Target, coproporphyrinogen III oxidase from Enterococcus (possibly one domain of it): MVTIDDFLILYIIDSLGWIPSYSKNFVHKSMGLDYYGRTYLDAEGIATLNGILNGWIQLFEQAPSTTELTMDYDINKGRFNKEKVEKENILNQLQKLSVLCKKAIENEYILVHFGI
Starting binder, a 94-residue minibinder: GREIRRRYRRRLRELLEKLEDKFGDKVFVVLLGSHVLILVPKENIEAVFEFEKNGEDFDEEEPKLKELFKLFDKLEKIMEEFEEEEEEEEEEEA

Folding the sequences together gives this model.
């Protein structure tokens, strides 16, 4: 099982909205992974996800070994939440998911997404 | 808050570990915070859609496929329950 940290998903979430996807019966094509319920990606959708992941990999390769990501605003504290991260952890997580995407395309898998 | 989210993640991980134990090398599971991705062979997805389209039960001929999609339904229920608990907590705080 591959695990991606919450902060990383939140940081890249807008780009995940660019992925072509389908409702659970493949009737209506849509965009993104953030639909309530089930969302399906065929080979086109998985390839788009992989391209997005590789784009973020290239961007994070430019980062220092450790850095801070600015996250959401915490109204109770009156400041932005900060996430101190290690670049290698981010790259490892994104690369693992990219490897799975490539295998899924090669072996004719469908990606089923469940989200809130 | 934190306790609802922690309980949700524990339940989610337990269900996903069960799914991996049963279907191991036939699916790949990814946990992305509150999101779950499951990679499934295309033929298995197409079979389920055909059963649903015809109003048929994917029956005794496809017992593993039935069990897999039963776990999918359970996963969706856990996520729905988490959303409801978060809504109730927000209402109590307001």
């Amino acid at each position: 099982m591959v695990t991606i940290d919450d902060f990383l998903i939140l940081y890249i979430i807008d780009s995940l909205g660019w992925i072509p996807s389908y409702s659970k019966n493949f009737v209506h094509k849509s965009m993104g992974l953030d639909y309530y319920g089930r969302t399906y990606l065929d080979a086109e959708g998985i390839a788009t996800l992989n391209g997005i992941l590789n784009g973020w990999i290239q961007l994070f390769e430019q980062a220092p070994s450790t850095t801070e990501l600015t996250m959401d605003y915490d109204i109770n504290k009156g400041r932005f939440n900060k996430e101190k991260v290690e670049k290698e952890n981010i790259l490892n997580q994104l690369q693992k998911l990219s490897v799975l995407c490539k295998k899924a395309i090669e072996n004719e898998y469908i990606l089923v997404h469940f989200g809130i | 808050g934190r306790e609802i989210r922690r309980r949700y993640r524990r339940r989610l991980r337990e269900l996903l570990e069960k799914l991996e134990d049963k279907f191991g090398d036939k699916v790949f599971v990814v946990l992305l915070g509150s999101h779950v991705l499951i990679l499934v062979p295309k033929e298995n997805i197409e079979a389920v859609f055909e059963f649903e389209k015809n109003g048929e039960d994917f029956d005794e001929e496809e017992p593993k496929l039935k069990e897999l999609f039963k776990l999918f339904d359970k996963l969706e229920k856990i996520m729905e329950e988490f959303e409801e608990e978060e809504e109730e907590e927000e209402e109590e705080e307001a």

All structures and binding outcomes on this page are computed, not measured in a laboratory.

The site on the target has two exposed strand edges. One is the N-terminal stretch Met1 to Asp5, and the other is the strand Tyr109 to Phe114. The binder's first strand (Phe28 to Leu32) pairs with the former, its second (His35 to Pro41) with the latter. Between them lies a greasy patch that includes the target's Ile4, Ile9, Leu97 and Leu100. The binder's helix 2 covers the target's Asn25, Phe26 and Tyr40, while helix 3 lies over Phe114, Ile116 and Arg38, with Asp73 and Glu76 forming salt bridges to that arginine. Each design below is compared with the template, the best design so far.

## Pro41Ala

Pro41 sits at the end of the binder's second strand, where its ring rests against the target's Tyr109. The edit trims it to alanine.

Predicted binding is about the same, and the template is unchanged. Ala41 makes only slight contact with Glu108 and Tyr109, so the proline's packing probably contributes little.

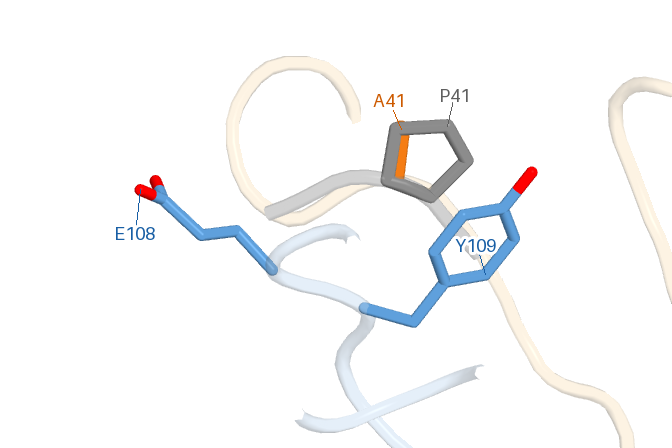
Pro41Ala in close-up, with the old side chain in gray, the new one in orange and the target's Glu108 and Tyr109 in blue. The close-ups each come from a single predicted structure, whose polar contacts are dashed; some don't hold up in repeat predictions, and the text doesn't count them.

## Val36Met

Val36 is in the middle of the second strand. Its backbone pairs with the target's Phe114, and its side chain packs against the same residue. Methionine is also hydrophobic, but longer and more flexible.

This design is predicted to bind far worse, and the template stays. The model gives no reliable placement for Met36, so there are no contacts to compare. The longer side chain may simply not fit.

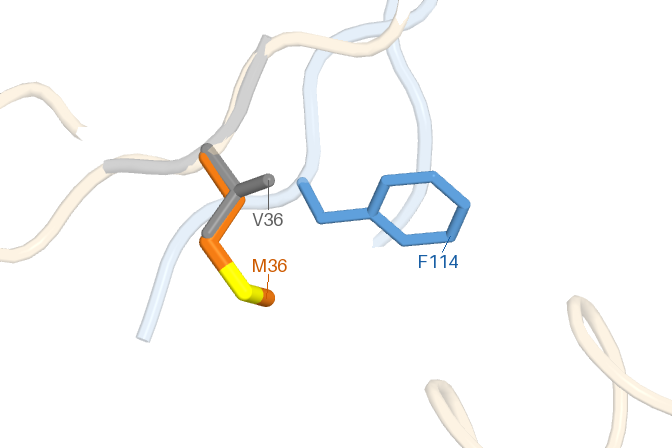
Val36Met beside the target's Phe114.

## Leu75Asp with Glu76Asp

Both residues are on helix 3. Leu75 packs on the target's Phe114; Glu76 touches Phe114 and Arg38 and forms a salt bridge with the arginine. The edits put a charge at 75 and shorten the acid at 76.

The design falls far behind in the prediction and is dropped. Again the model offers no trustworthy pose. A charge facing Phe114 is a likely problem, but the two edits can't be separated.

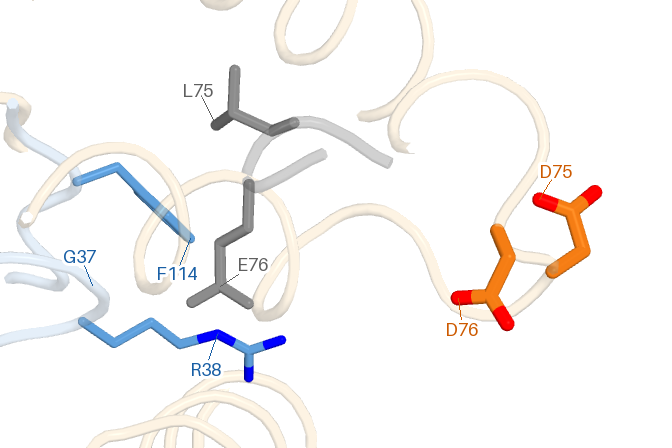
Leu75Asp and Glu76Asp, laid onto the earlier design's pose, near the target's Gly37, Arg38 and Phe114.

## Ile38Ala

Ile38, on the second strand, pairs through its backbone with the target's Val112 and packs its side chain on Phe114. Alanine removes most of that side chain.

The edit comes out ahead in the prediction, and Ala38 joins the template. The pairing with Val112 remains, while the packing on Phe114 goes. Elsewhere, Leu31 now packs on the target's Thr3 and Glu52 reaches Arg38, but Val29 and Gly33 each lose a backbone hydrogen bond. The smaller side chain may relieve crowding, though the contacts don't show this directly.

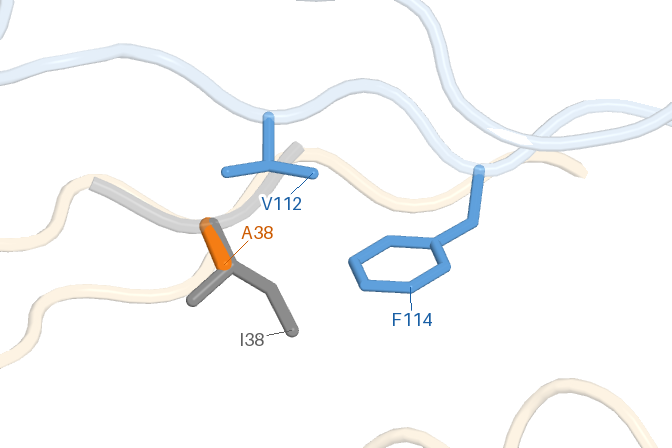
Ile38Ala beside the target's Val112 and Phe114.

## Leu32Phe

Leu32 points from the first strand into the greasy patch, touching the target's Ile4 and Ile9. Phenylalanine is larger, flat and equally hydrophobic.

By the score this design is superior, so Phe32 is carried forward alongside Ala38. The ring keeps both old contacts and adds the target's Leu16, Leu33, Leu97 and His113. The likely reason is that a bigger hydrophobic side chain fills more of the patch.

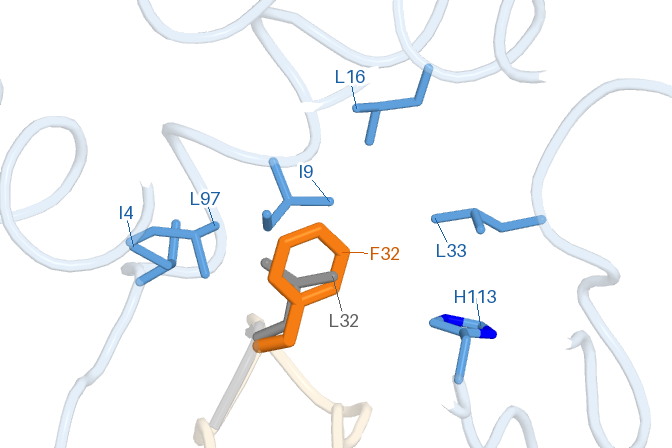
Leu32Phe among the target's Ile4, Ile9, Leu16, Leu33, Leu97 and His113.

## Leu75Phe

Here Leu75, which packs on the target's Phe114, becomes another hydrophobic residue, this time a bulkier aromatic one.

The result is a poorer predicted binder, and the template keeps its leucine. Phe75 still packs on Phe114, but Asp73 loses its salt bridge with Arg38, and Glu76 no longer packs on Arg38 or Phe114. The larger ring may push these neighbors out of place.

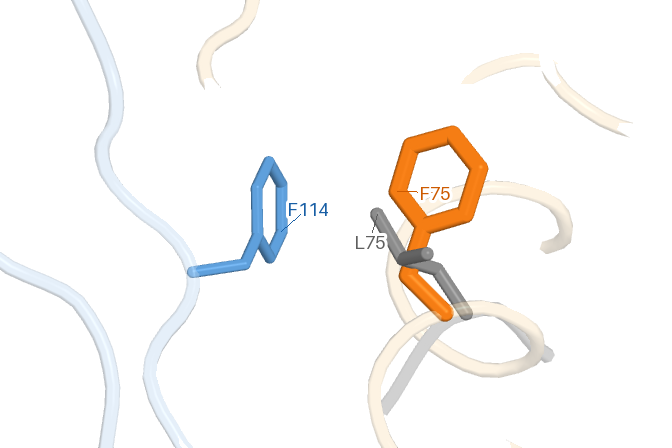
Leu75Phe against the target's Phe114.

## Val30Lys with Lys42Arg

Val30, on the first strand, packs on the target's Val2 and Leu97. Lys42, at the start of helix 2, pairs through its backbone with Glu108 and packs on Ile110. The first edit brings a charge into a hydrophobic spot; the second keeps the charge already there.

Predicted binding is far weaker, and neither edit is kept. Lys30 gives up Val2 and Leu97 for Leu100, while Arg42 holds on to Ile110 but loses the backbone pairing. A charged side chain suits the greasy surroundings of position 30 poorly, which may explain much of the drop, but the pair doesn't prove it.

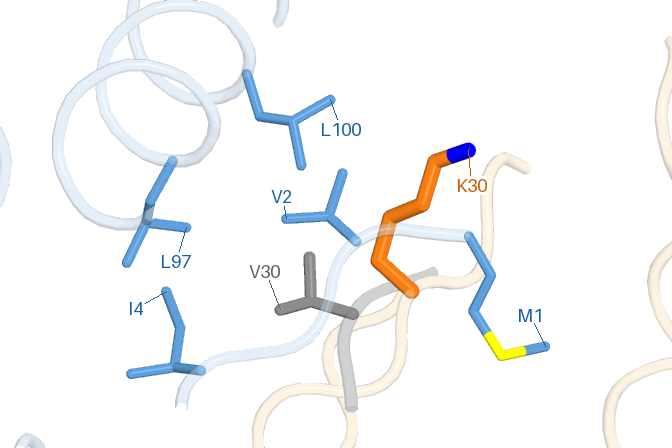
Val30Lys near the target's Met1, Val2, Ile4, Leu97 and Leu100.

## Phe49Tyr with Leu75Pro

Phe49, on helix 2, packs on the target's Asn25, Phe26 and Tyr40. Tyrosine adds a hydroxyl to its ring. On helix 3, Leu75 changes from its Phe114-packing side chain to proline.

The pair is far inferior by the score, and the template stands. Tyr49 gains hydrogen bonds to Asn25, both side chain and backbone, and touches Lys24, though it loses Phe26. Pro75 has no lasting contact with the target. Proline disrupts helices, so it is the likelier culprit, but neither edit is tested alone here.

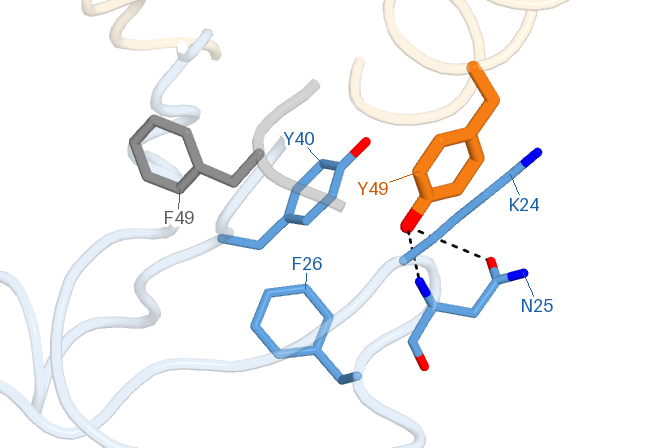
Phe49Tyr, with the old binder laid onto the new pose, near the target's Lys24, Asn25, Phe26 and Tyr40.

## Val36Thr

Val36 changes again, now to threonine, which is similar in size but polar. The valine pairs with the target's Phe114 through its backbone and packs on it.

This design, too, is predicted to bind far worse, and valine stays. The backbone pairing survives, but the packing on Phe114 is gone, and Glu20 and Val29 both lose touch with Met1. The polar side chain is probably a poor match for the phenylalanine.

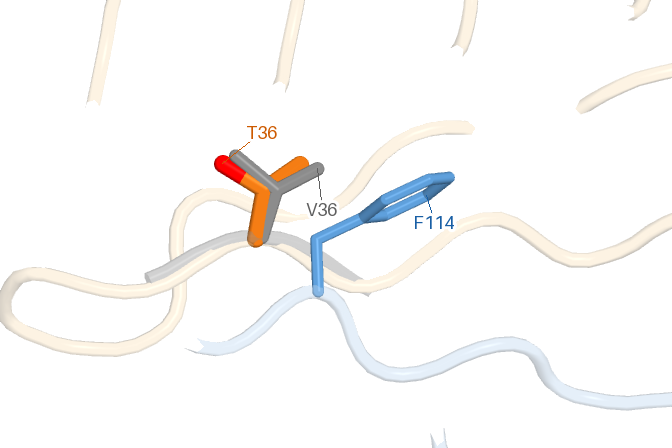
Val36Thr beside the target's Phe114.

## Leu31Thr

Leu31 is on the first strand. Its backbone pairs with the target's Val2 and Ile4, and its side chain packs on Thr3. The edit makes that side chain smaller and polar.

The score hardly moves, and the template is unchanged. Thr31 keeps every one of those contacts, although Glu52 and Phe72 lose theirs with Arg38. The backbone probably does most of the work at this position.

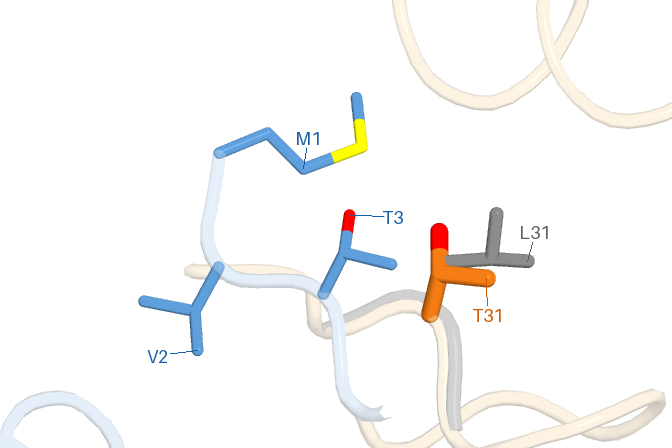
Leu31Thr near the target's Met1, Val2 and Thr3.

## Gly33Glu

Gly33 lies in the turn between the binder's two strands, its backbone paired with the target's Ile4. Glutamate brings a long, negatively charged side chain.

The design ends up far behind in the prediction, and glycine remains. The pairing with Ile4 disappears, Glu33 sits against the target's Asp6, which has the same charge, and Phe32 loses Leu16 and Leu33. There is probably little room for a side chain here, and the like charges may add to the cost.

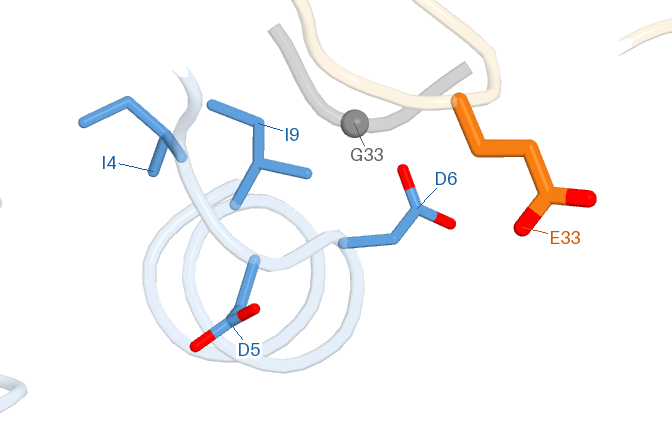
Gly33Glu near the target's Ile4, Asp5, Asp6 and Ile9.

## Ile45Met with Phe49His

Both positions are on helix 2. Ile45 packs on the target's Tyr40 and Ile110, and Phe49 on Asn25, Phe26 and Tyr40. The edits bring in a flexible hydrophobic residue and a more polar ring.

This pair is roughly level with the template, which is kept. Met45 retains both contacts, as its hydrophobic character would suggest, whereas His49 keeps only Asn25. A gain from one edit could be hiding a loss from the other.

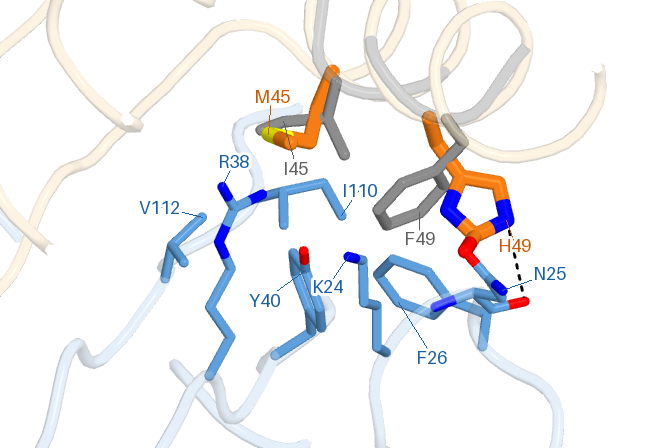
Ile45Met and Phe49His near the target's Lys24, Asn25, Phe26, Arg38, Tyr40, Ile110 and Val112.

## Glu20Leu with Phe49His

Glu20, on helix 1, packs on the target's Met1, and leucine replaces its charge with a hydrophobic side chain. Phe49 becomes histidine once more.

Predicted binding again shows no real change, so neither edit is adopted. Leu20 still packs on Met1. His49 now packs on Lys24, Phe26 and Tyr40, with hydrogen bonds to Tyr40 and the backbone of Lys24. Histidine can both stack and hydrogen-bond, which may offset the lost hydrophobic character.

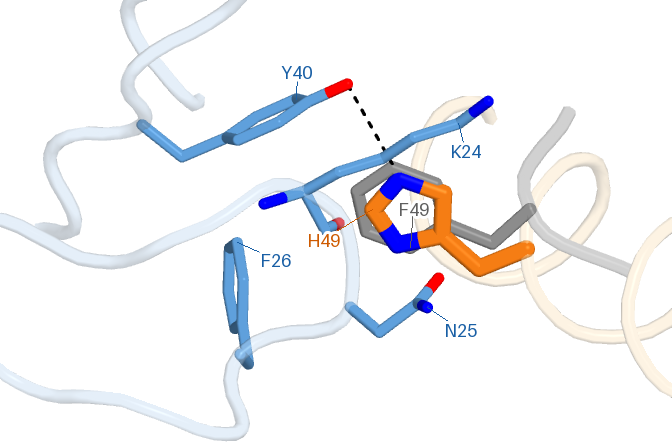
Phe49His near the target's Lys24, Asn25, Phe26 and Tyr40.

## Phe32Glu with Ile45Val

Phe32 fills the greasy patch, touching the target's Ile4, Ile9, Leu16, Leu33, Leu97 and His113. Glutamate replaces it with a charge. Ile45, which packs on Tyr40 and Ile110, is shortened slightly to valine.

The prediction is far worse, and the template keeps both residues. Glu32 loses all six contacts and ends up near Asp5, another negative charge. Val45 keeps its old partners and adds Phe26. The charge at 32 is therefore the probable cause, though the edits are not separated.

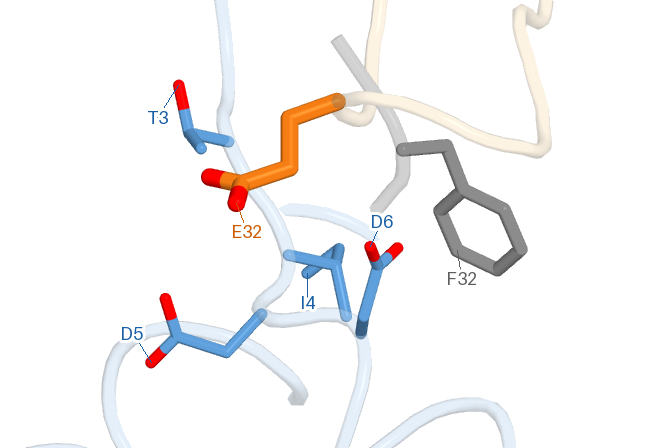
Phe32Glu, with the old binder laid onto the new pose, near the target's Thr3, Ile4, Asp5 and Asp6.

## Ser34Glu with Phe51Leu

Ser34, in the turn, makes a backbone hydrogen bond to the target's Asp6. Phe51, on helix 2, has no lasting contact with the target. The edits add a negative charge at 34 and swap an aromatic residue for an aliphatic one at 51.

Together they make a better predicted binder, and both enter the template. The contacts don't explain why: Glu34 sits near the like-charged Asp6, Leu51 still touches nothing on the target, and Arg38 loses its contacts with Glu52 and Phe72. Leu39 does gain Tyr109. Which edit helps is unknown.

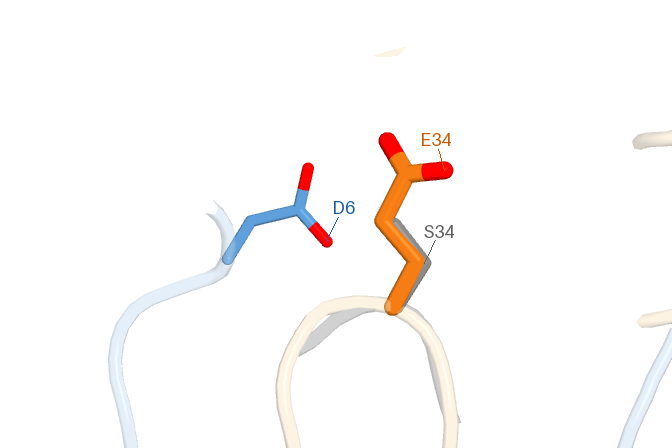
Ser34Glu beside the target's Asp6.

## Phe49Leu with Phe82Met

Phe49 packs on the target's Lys24, Asn25, Phe26 and Tyr40; Phe82, on helix 3, packs on Ile116. Each ring gives way to a hydrophobic side chain without one.

The pair comes out behind in the prediction, and the template is retained. Leu49 loses only Lys24, and Met82 still packs on Ile116, but Glu20 loses its hydrogen bond to the backbone of Met1 and Asp73 its salt bridge with Arg38. Aromatic side chains may suit these spots better, though the blame can't be divided.

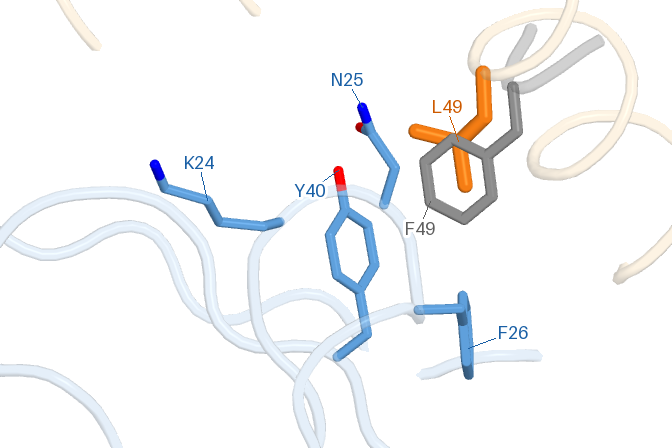
Phe49Leu near the target's Lys24, Asn25, Phe26 and Tyr40.

## Ile45Tyr

Ile45, packed on the target's Tyr40 and Ile110, becomes a larger, aromatic residue with a hydroxyl.

Predicted binding is weaker, and isoleucine stays. Yet Tyr45 makes more contacts, adding Phe26 and both packing and a hydrogen bond with Asn25. In exchange, Phe49 loses Lys24 and Phe82 loses Ile116. The bulk may crowd its neighbors.

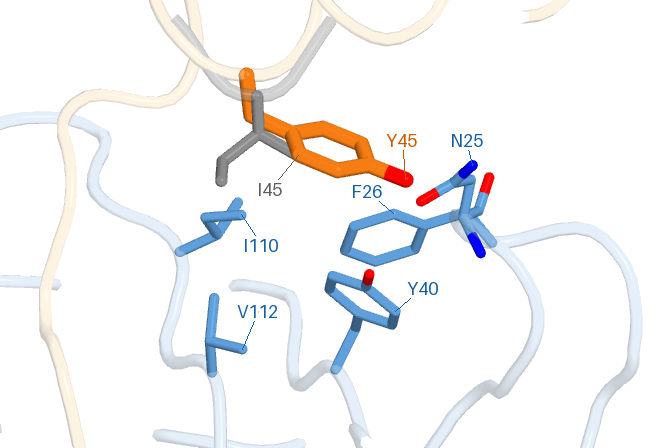
Ile45Tyr near the target's Asn25, Phe26, Tyr40, Ile110 and Val112.

## Ile45Tyr with Ile78Leu

The same tyrosine returns, now with Ile78Leu on helix 3, where the isoleucine has no steady contact with the target.

This version is also inferior by the score, and the template holds. Tyr45 hydrogen-bonds to Asn25's side chain and backbone and packs on Phe26, Tyr40 and Ile110, while Phe49 loses Lys24, Phe26 and Tyr40. That again fits crowding by the larger ring. Leu78 touches nothing on the target.

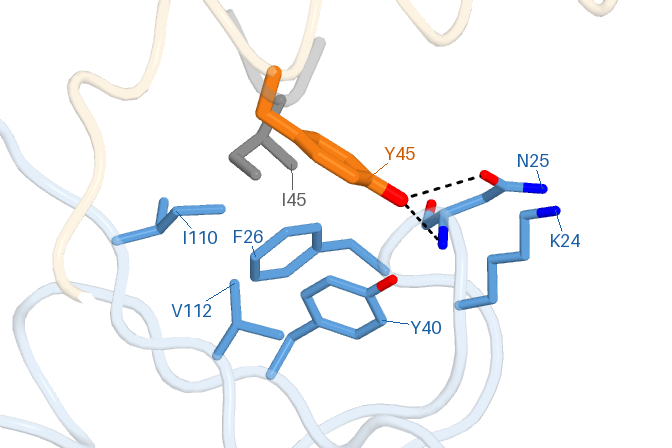
Ile45Tyr near the target's Lys24, Asn25, Phe26, Tyr40, Ile110 and Val112.

## The best design and what this target wants

The overall best is the template carrying Leu32Phe, Ser34Glu, Ile38Ala and Phe51Leu, which is predicted to bind far better than the starting binder.

Final binder: GREIRRRYRRRLRELLEKLEDKFGDKVFVVLFGEHVLALVPKENIEAVFELEKNGEDFDEEEPKLKELFKLFDKLEKIMEEFEEEEEEEEEEEA

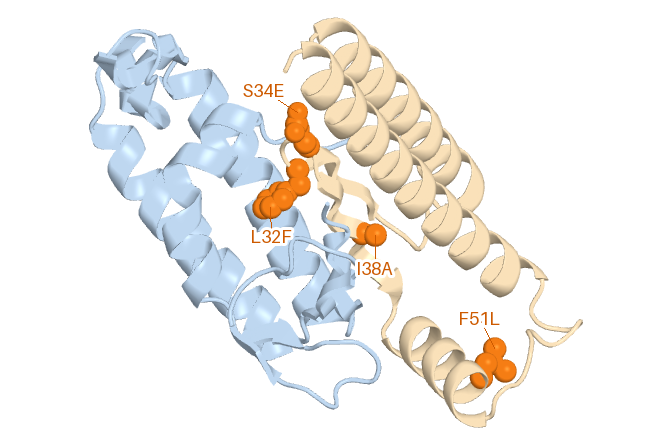
The whole final complex, with the target in pale blue, the binder in pale orange and the side chains that differ from the start as orange spheres.

The predictions favor a binder that pairs with both strand edges and fills the greasy patch between them. Position 32 wants a large hydrophobic ring and, it seems, no charge. Position 36 wants valine: a longer side chain and a polar one both fail badly. Position 38 does better small, and position 33 should stay glycine. Position 30 probably needs to be hydrophobic, though its lysine is tested only alongside another edit.

On the helices, leucine is the best choice tried at 75; phenylalanine is worse, and aspartate and proline appear only in pairs that score far worse. Position 45 favors an aliphatic side chain over tyrosine. Position 49 seems to accept histidine, while leucine there is tested only in a weaker pair. Acids at 73 and 76 suit the target's Arg38, judging by their salt bridges, but neither is tested alone. Positions 31 and 41 are forgiving, and 20 may be too. The gain from Glu34 and Leu51 should be treated as shared and unexplained.